# Side chains at the interface between a minibinder and Tolumonas tRNA 2-thiouridine synthesizing protein B

The binder covers a surface of Tolumonas tRNA 2-thiouridine synthesizing protein B made of the two ends of the chain and one face of a helix. Structures and outcomes alike are computed here, and none has been measured.

Target sequence: MLHVISSSPFAQTTLQNCLEFMQSDDQLVLVQDAVIATAVDKWSSILGNREVYVLHEDLQARALKAKVGKIITMEGYVDLVVTYGSPLCW

Starting binder, 90 residues: SDSLTGTARDADGRVLARERLTRIDAELNRYRNTVELPDGFTAELLVTTDANGRLLEAQPQNPEELRRARPHIDKIMKVADALAKRLARQ

Backbone model:
């Protein structure tokens, strides 16, 4: 199952809700305001033992550097959708 | 309203969930999936499709209730996809 988070974990509980829902073979993508979770110590520590994808375009637009996660392009996101199916979006 | 119902089942035919998919916005190809669980709980998702009813994404509306469906979510989403394709042909 593919999961996509778009809201900042400082603004909404959706990332936490998603992490509690996910199963061991699920995949996580952070887009839009959610990309901040890869760039701050609290959330990068929580995420650091997961395979997490983060959209490059959204990091760049917000002048953020990811401390954790695998940076992908929009083409990389499309590849994830082809591989894992249509996402649950939180 | 335009709706269809379906049942998610395990390999033994046991009912895992009963689903009702209802069109709520024909221009945006949006549907509400109401998922009735055996425990009497109801989960809701907003479903977006392409013009042919192919499921593009689903957004959980009540994450606490959806957590109860976690072991069966893949089967539930397969039923939703089948219902949406049928509704698009009508």
């Amino acid at each position: 199952m593919l999961h996509v988070i778009s809201s900042s974990p400082f603004a909404q509980t959706t990332l936490q809700n998603c992490l509690e829902f996910m199963q061991s073979d699920d995949q996580l993508v952070l887009v839009q305001d959610a990309v901040i979770a890869t760039a701050v110590d609290k959330w990068s520590s929580i995420l650091g033992n997961r395979e997490v994808y983060v959209l490059h375009e959204d990091l760049q637009a917000r002048a953020l550097k990811a401390k954790v996660g695998k940076i992908i392009t929009m083409e990389g996101y499309v590849d994830l959708v082809v591989t894992y199916g249509s996402p649950l979006c939180w | 309203s335009d709706s269809l119902t379906g049942t998610a089942r395990d390999a033994d035919g046991r009912v895992l969930a009963r689903e009702r998919l209802t069109r709520i916005d024909a221009e945006l190809n949006r549907y509400r999936n109401t998922v009735e669980l055996p425990d009497g709980f109801t989960a809701e998702l907003l479903v977006t499709t392409d013009a042919n009813g192919r499921l593009l994404e689903a957004q959980p509306q009540n994450p606490e209730e959806l957590r109860r469906a976690r072991p069966h979510i893949d089967k539930i989403m397969k039923v939703a996809d089948a219902l949406a394709k049928r509704l698009a042909r009508q």

The binder's fifth strand runs along the target's tail, Ser86 to Trp90. Its first two helices meet the target's helical Asn17, Glu20 and Phe21, along with Met1 and Gln23 in loops. All substitutions are in the binder, and each mutant is compared with the reference, the best design so far.

## 1. Positions 58 and 77

This mutant has phenylalanine in place of Ala58, which pairs backbone to backbone with target Pro87 and Cys89, and serine in place of Met77, which grazes target Met1 and Leu88. Binding is expected to fall sharply, and no reliable complex emerges. A ring may crowd the paired backbones, though the serine could also be responsible.

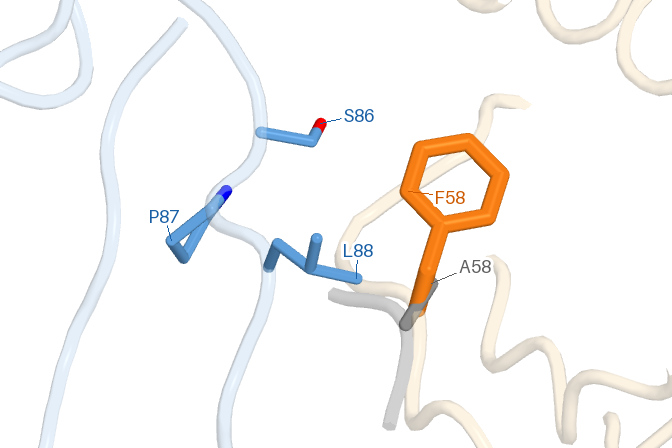
Phenylalanine in place of Ala58 near target Ser86, Pro87 and Leu88, with the old side chain gray, the new one orange and the target blue. Dashes in these pictures mark polar contacts in a single prediction; a bond that most other predictions lack is treated as absent in the text.

## 2. Positions 56 and 70

Isoleucine replaces Leu56, whose backbone hydrogen-bonds to target Ser86, and leucine replaces Arg70, which contacts target Glu20, Phe21 and Gln23. The predicted result is a much weaker binder with no dependable placement. Leucine lacks arginine's reach and side-chain hydrogen bonding, which may contribute.

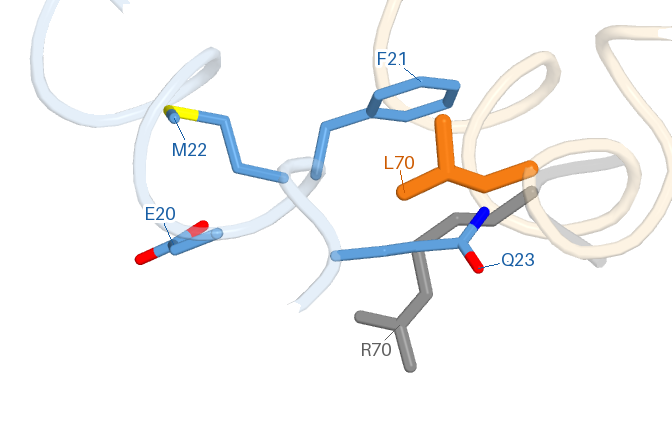
Leucine in place of Arg70, overlaid on the earlier pose, with target Glu20 through Gln23.

## 3. Positions 36 and 52

Here threonine stands in place of Glu36, in the third strand, and serine in place of Asn52, in a loop. Neither original steadily touches the target. The mutant is predicted to bind more strongly, and it becomes the reference. The new residues make no steady contact either, so the interface does not explain the gain.

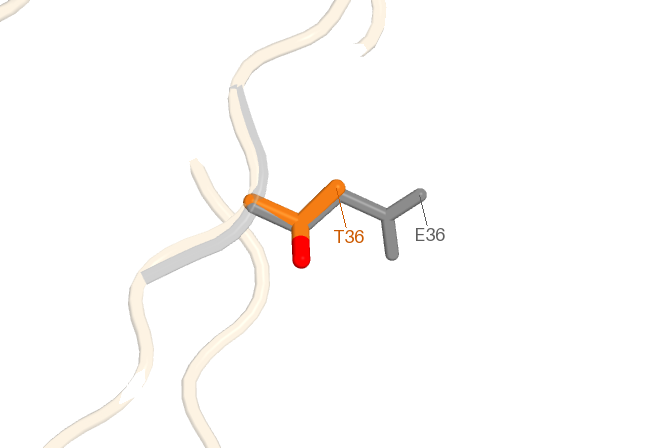
Threonine in place of Glu36, with no target residue close enough to draw.

## 4. Positions 41 and 66

Arginine replaces Phe41, a fourth-strand residue without steady target contact, and methionine replaces Leu66, which packs against target Phe21. In silico, the pair should raise affinity, and both are carried forward. Met66 keeps the Phe21 contact, while binder Pro63 loses target Trp90. Flexible methionine may fit the ring better, although Arg41 could be helping indirectly.

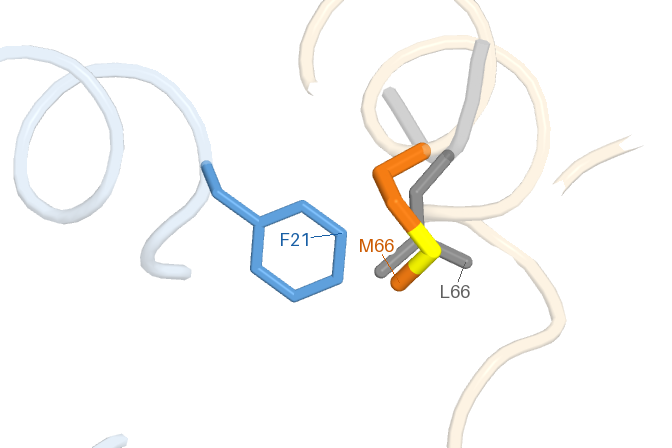
Methionine in place of Leu66 beside target Phe21.

## 5. Positions 57 and 59

This mutant carries phenylalanine in place of Glu57, which rests on target Pro87 and Cys89, and arginine in place of Gln59, which also rests on Cys89. The modelled complex binds more tightly and becomes the reference.

Phe57 keeps both contacts, and a nonpolar side chain plausibly suits proline and cysteine better than a carboxylate does. Arg59 still lies on target Cys89 and adds hydrogen bonds to the backbone of Cys89 and Trp90. Either substitution could account for the gain.

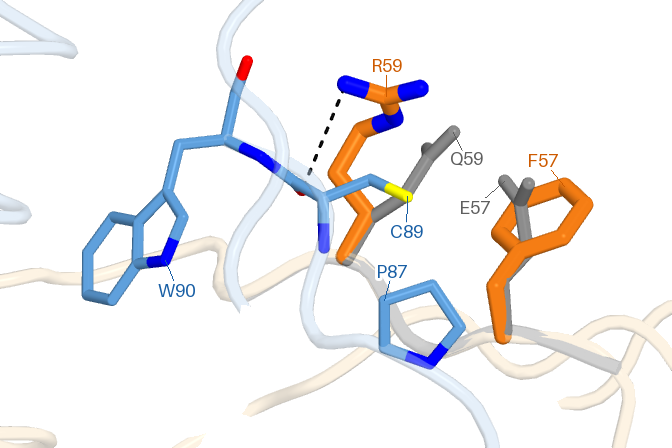
Phenylalanine in place of Glu57 and arginine in place of Gln59, with target Pro87, Cys89 and Trp90.

## 6. Positions 67 and 74

Glutamate replaces Arg67, the salt-bridge partner of target Glu20, and proline replaces Asp74, which brushes target Met1. Binding is expected to drop steeply. Glu67 only skims target Glu20 and Phe21, while Pro74 and binder Met77 settle on Met1 and binder Arg70 shifts its hydrogen bonding. Charge repulsion and a proline disturbing the second helix are both plausible causes.

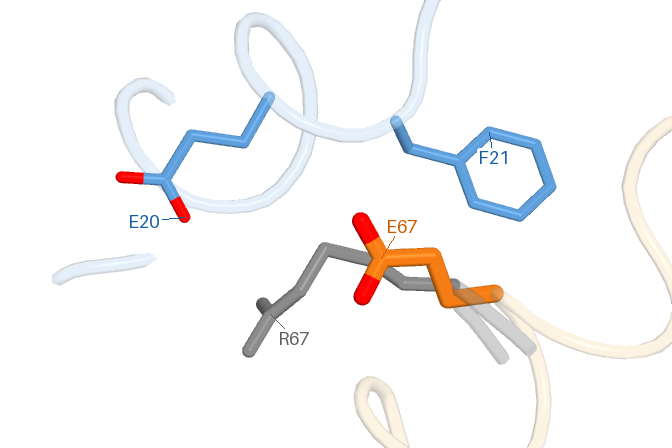
Glutamate in place of Arg67 near target Glu20 and Phe21.

## 7. Positions 45 and 74

Serine goes in place of both Leu45, a fourth-strand residue grazing target Leu88, and Asp74, at the edge of target Met1. The binder is predicted to become far weaker, and its position is uncertain. Such light contacts hardly explain this; Leu45 may support the binder's own fold.

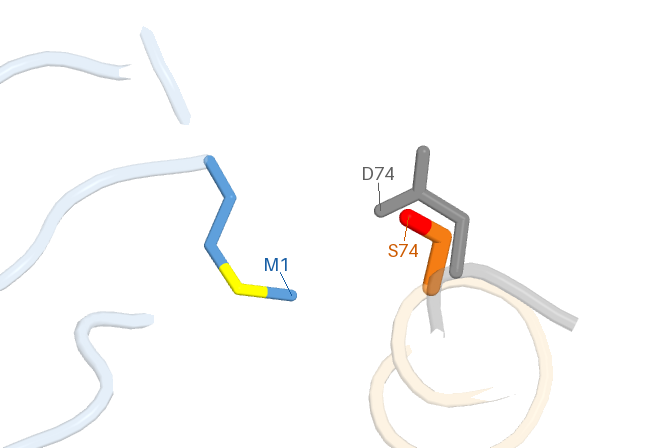
Serine in place of Asp74 near target Met1.

## 8. Positions 63 and 74

Tyrosine replaces Pro63, which sits against target Asn17, and tryptophan replaces Asp74, near target Met1. Predicted binding is about on par with the reference, which is retained.

Tyr63 packs on target Asn17, Phe21 and Trp90 and hydrogen-bonds to Glu20 and the Asn17 backbone. Trp74 lies on target Met1, and binder Arg70 gains bonds to the backbone of target Phe21 and Met22. Binder Arg67 loses its salt bridge, however, so gains and losses may cancel.

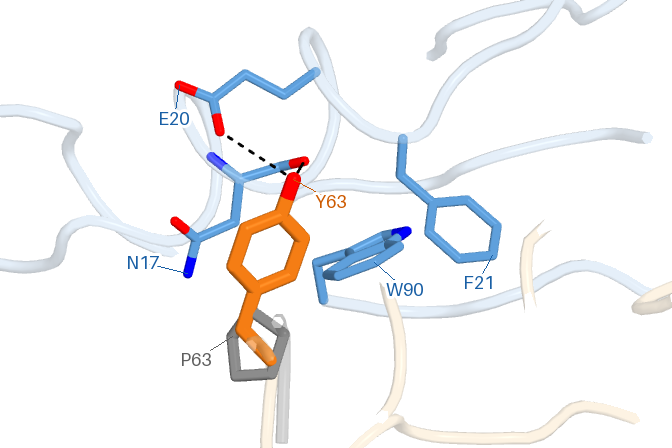
Tyrosine in place of Pro63 among target Asn17, Glu20, Phe21 and Trp90.

## 9. Positions 59 and 63

Leucine stands in place of Arg59, which bonds to the backbone of target Cys89 and Trp90, and glutamine in place of Pro63, against target Asn17. Computed affinity falls markedly, with no trustworthy pose. Leucine's side chain cannot make those bonds, a likely cost, though glutamine may add its own.

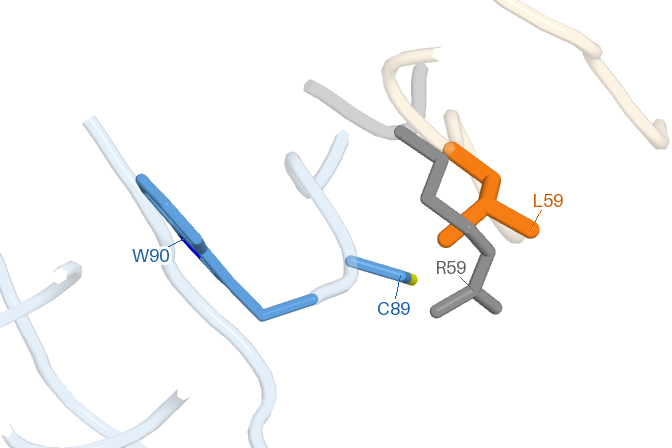
Leucine in place of Arg59 near target Cys89 and Trp90.

## 10. Positions 56 and 73

Valine replaces Leu56, beside target Ser86, and leucine replaces Ile73, which packs on target Met1 and Phe21. The complex is predicted to be much looser, its geometry unresolved. Both changes preserve hydrophobicity, so shape may matter at one or both sites.

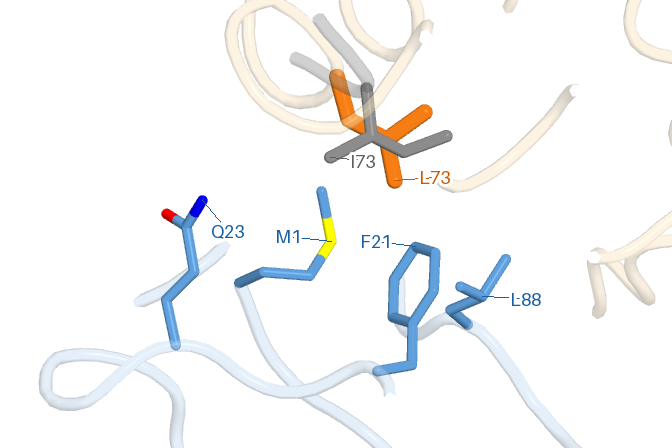
Leucine in place of Ile73 near target Met1, Phe21, Gln23 and Leu88.

## 11. Positions 45 and 56

This mutant has glutamine in place of Leu45, near target Leu88, and tyrosine in place of Leu56, backbone-bonded to target Ser86. Binding is expected to decrease greatly, and no convincing arrangement appears. Losing either leucine might unsettle the sheet that meets the target's tail.

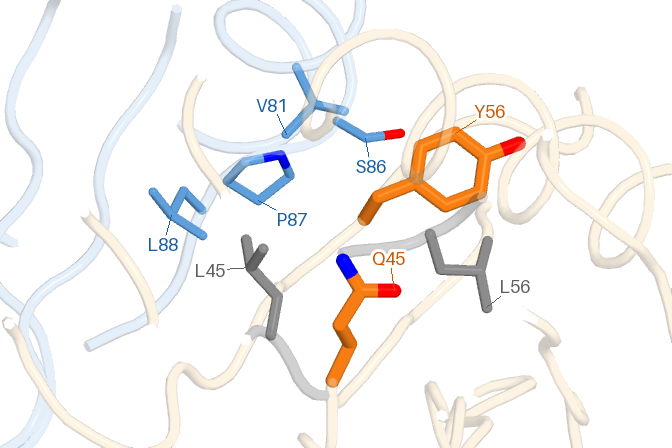
Tyrosine in place of Leu56 and glutamine in place of Leu45, with target Val81, Ser86, Pro87 and Leu88.

## 12. Positions 45 and 74

Phenylalanine replaces Leu45 and glutamate replaces Asp74, which lightly touch target Leu88 and Met1, respectively. The predicted binder is far weaker and cannot be placed reliably. Glutamate is the milder change, so suspicion falls on the fit of the ring.

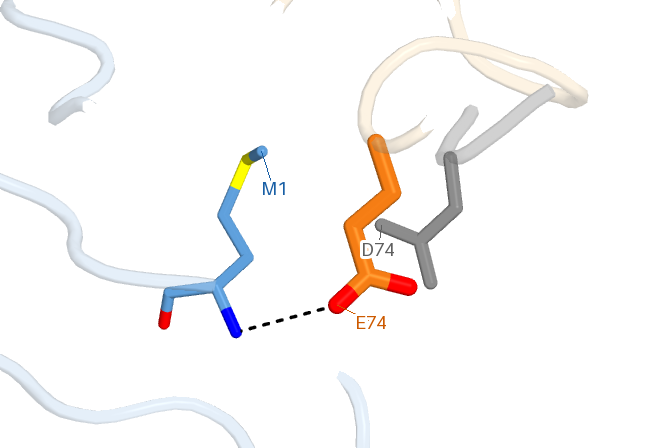
Glutamate in place of Asp74 near target Met1.

## 13. Positions 57 and 70

Valine goes in place of Phe57, on target Pro87 and Cys89, and leucine in place of Arg70, on target Phe21 and Gln23. The mutant is expected to show much weaker binding, and the pose is uncertain. This resembles mutant 2, which shares Leu70, suggesting that this site prefers a long, polar side chain.

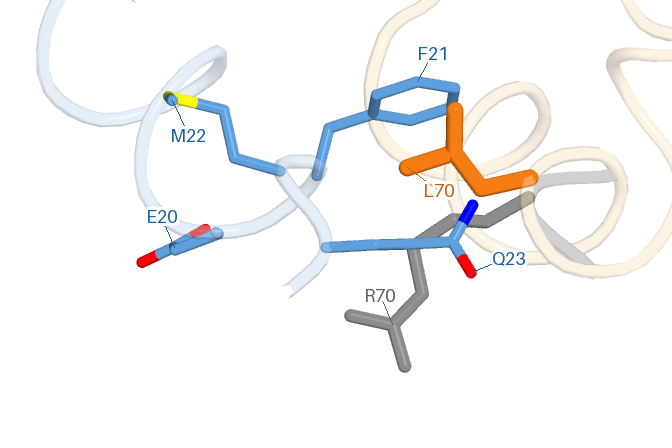
Leucine in place of Arg70, superimposed on the earlier pose, with target Glu20 through Gln23.

## 14. Positions 57 and 58

Arginine replaces Phe57 and glutamate replaces Ala58, both of which meet target Pro87 and Cys89. In silico, affinity should drop substantially, and no credible complex forms. Position 57 has accommodated a charge before, whereas both enlargements of Ala58 accompany a lost pose, hinting at limited room there.

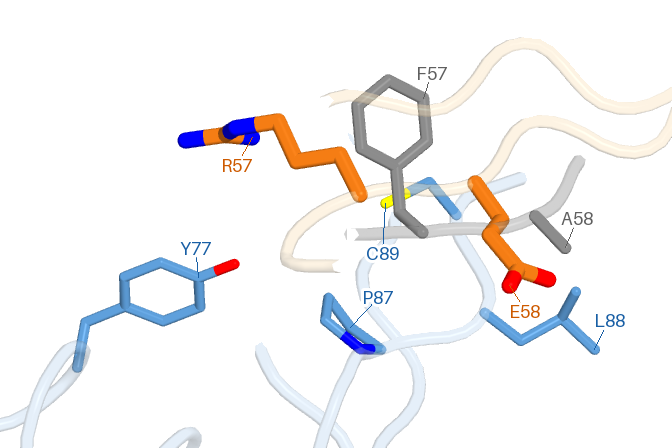
Glutamate in place of Ala58 and arginine in place of Phe57, with target Tyr77, Pro87, Leu88 and Cys89.

## 15. Positions 56 and 57

Glutamine stands in place of Leu56, bonded to target Ser86, and valine in place of Phe57, on target Pro87 and Cys89. The modelled complex binds less tightly. Gln56 loses the backbone bond and merely brushes Ser86 and Pro87, Val57 holds only Cys89, and binder Arg59 loses its bond to Cys89. The strand's grip appears to loosen, yet the pose survives with Val57, further implicating Leu70 in mutant 13.

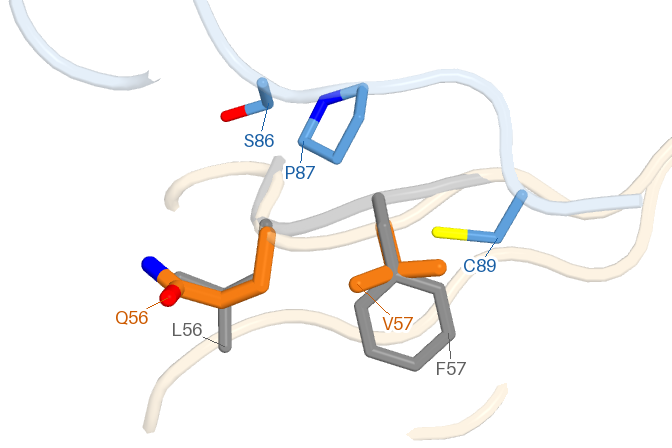
Valine in place of Phe57 and glutamine in place of Leu56, with target Ser86, Pro87 and Cys89.

## 16. Positions 63 and 73

Asparagine replaces Pro63, against target Asn17, and tyrosine replaces Ile73, against target Met1 and Phe21. Binding is expected to decline severely, without a dependable pose. Tyrosine may fit poorly in isoleucine's space, or asparagine may offer less packing than the proline or tyrosine rings seen at 63.

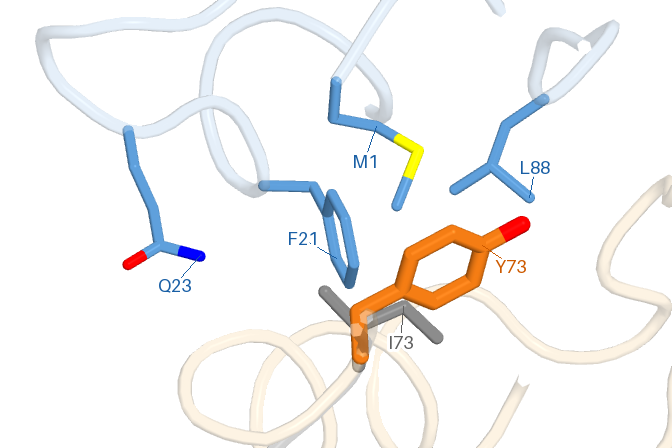
Tyrosine in place of Ile73, overlaid on the earlier pose, with target Met1, Phe21, Gln23 and Leu88.

## 17. Positions 60 and 74

This mutant has alanine in place of Pro60, which lies on target Trp90, and leucine in place of Asp74, near target Met1. The binder is predicted to become much weaker.

Ala60 trades the Trp90 contact for a backbone bond to target Cys89, and Leu74 packs on Met1. Binder Arg70 gains hydrogen bonds, but Arg59 loses its bond to target Cys89 and Arg67 its packing on target Glu20. Proline's rigidity and fit against tryptophan may be worth more than the new contacts.

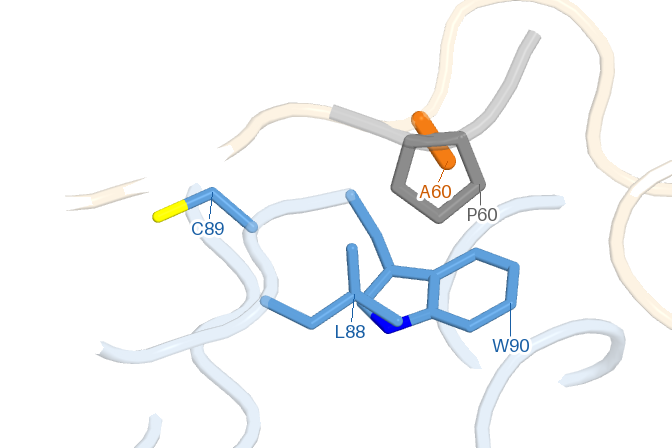
Alanine in place of Pro60 near target Leu88, Cys89 and Trp90.

## 18. Positions 57 and 74

Methionine replaces Phe57, on target Pro87 and Cys89, and glutamate replaces Asp74, grazing target Met1. Predicted binding roughly matches that of the reference, which stays. Both residues keep their predecessors' contacts, so position 57 apparently needs no aromatic ring. Glu74 is tolerated here, pointing to Phe45 as the difficulty in mutant 12.

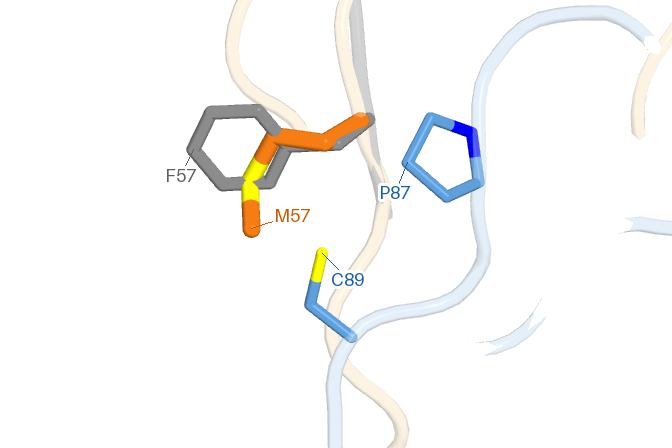
Methionine in place of Phe57 beside target Pro87 and Cys89.

## 19. Positions 55 and 66

Methionine goes in place of Leu55, a loop residue backbone-bonded to target Ser86, and arginine in place of Met66, on target Phe21. Computed affinity falls heavily.

Met55 only packs against Ser86, and Arg66 moves to target Trp90. Binder Arg54 now reaches target Val81 and Val82, and Leu56 bonds to target Tyr77, while binder residues 57, 59 and 60 lose contacts with the tail. The binder seems to have shifted, perhaps because a charge suits Phe21 less well than leucine or methionine.

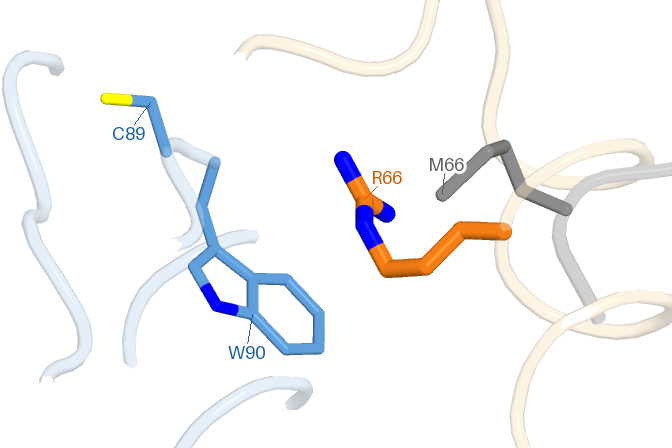
Arginine in place of Met66 near target Cys89 and Trp90, with the old binder laid onto the new pose.

## The resulting design

Mutant 5 is the best overall, carrying Thr36, Arg41, Ser52, Phe57, Arg59 and Met66. It is predicted to bind far better than the starting design, with a confidently modelled interface.

Final sequence: SDSLTGTARDADGRVLARERLTRIDAELNRYRNTVTLPDGRTAELLVTTDASGRLLFARPQNPEEMRRARPHIDKIMKVADALAKRLARQ

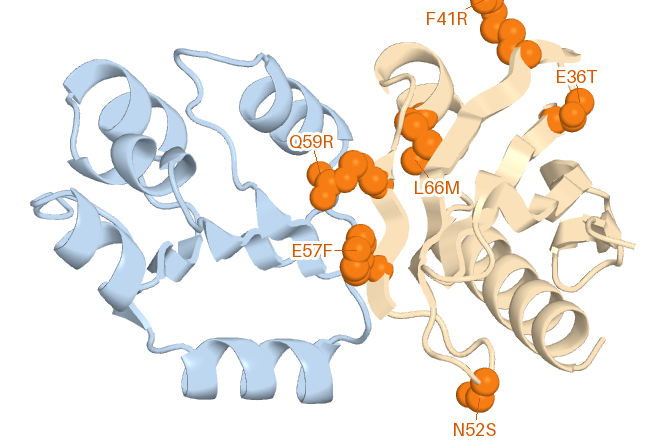
The final complex, with the target pale blue, the binder pale orange and side chains that differ from the start as orange spheres.

## What this target wants

Because substitutions came in pairs, individual preferences remain inferences. Along the target's tail, the predictions favor backbone hydrogen bonds from binder Leu55 and Leu56 to Ser86, and from a small Ala58 to Pro87 and Cys89. They also favor phenylalanine or methionine at 57 over Pro87 and Cys89, arginine at 59 to reach the tail's backbone, and proline at 60 against Trp90.

In the binder's helices, they favor nonpolar Met66 and Ile73 around target Phe21, Arg67 opposite target Glu20, and Arg70 across target Phe21 and Gln23. Position 63 accepts proline or, alongside Trp74, tyrosine.

The changes to avoid are enlarging Ala58, replacing Leu45, Leu56, Pro60 or Ile73, and putting leucine at 59 or 70, an amide at 63, arginine at 66 or an acid at 67. Extra packing on target Met1 from position 74 never accompanies a predicted gain.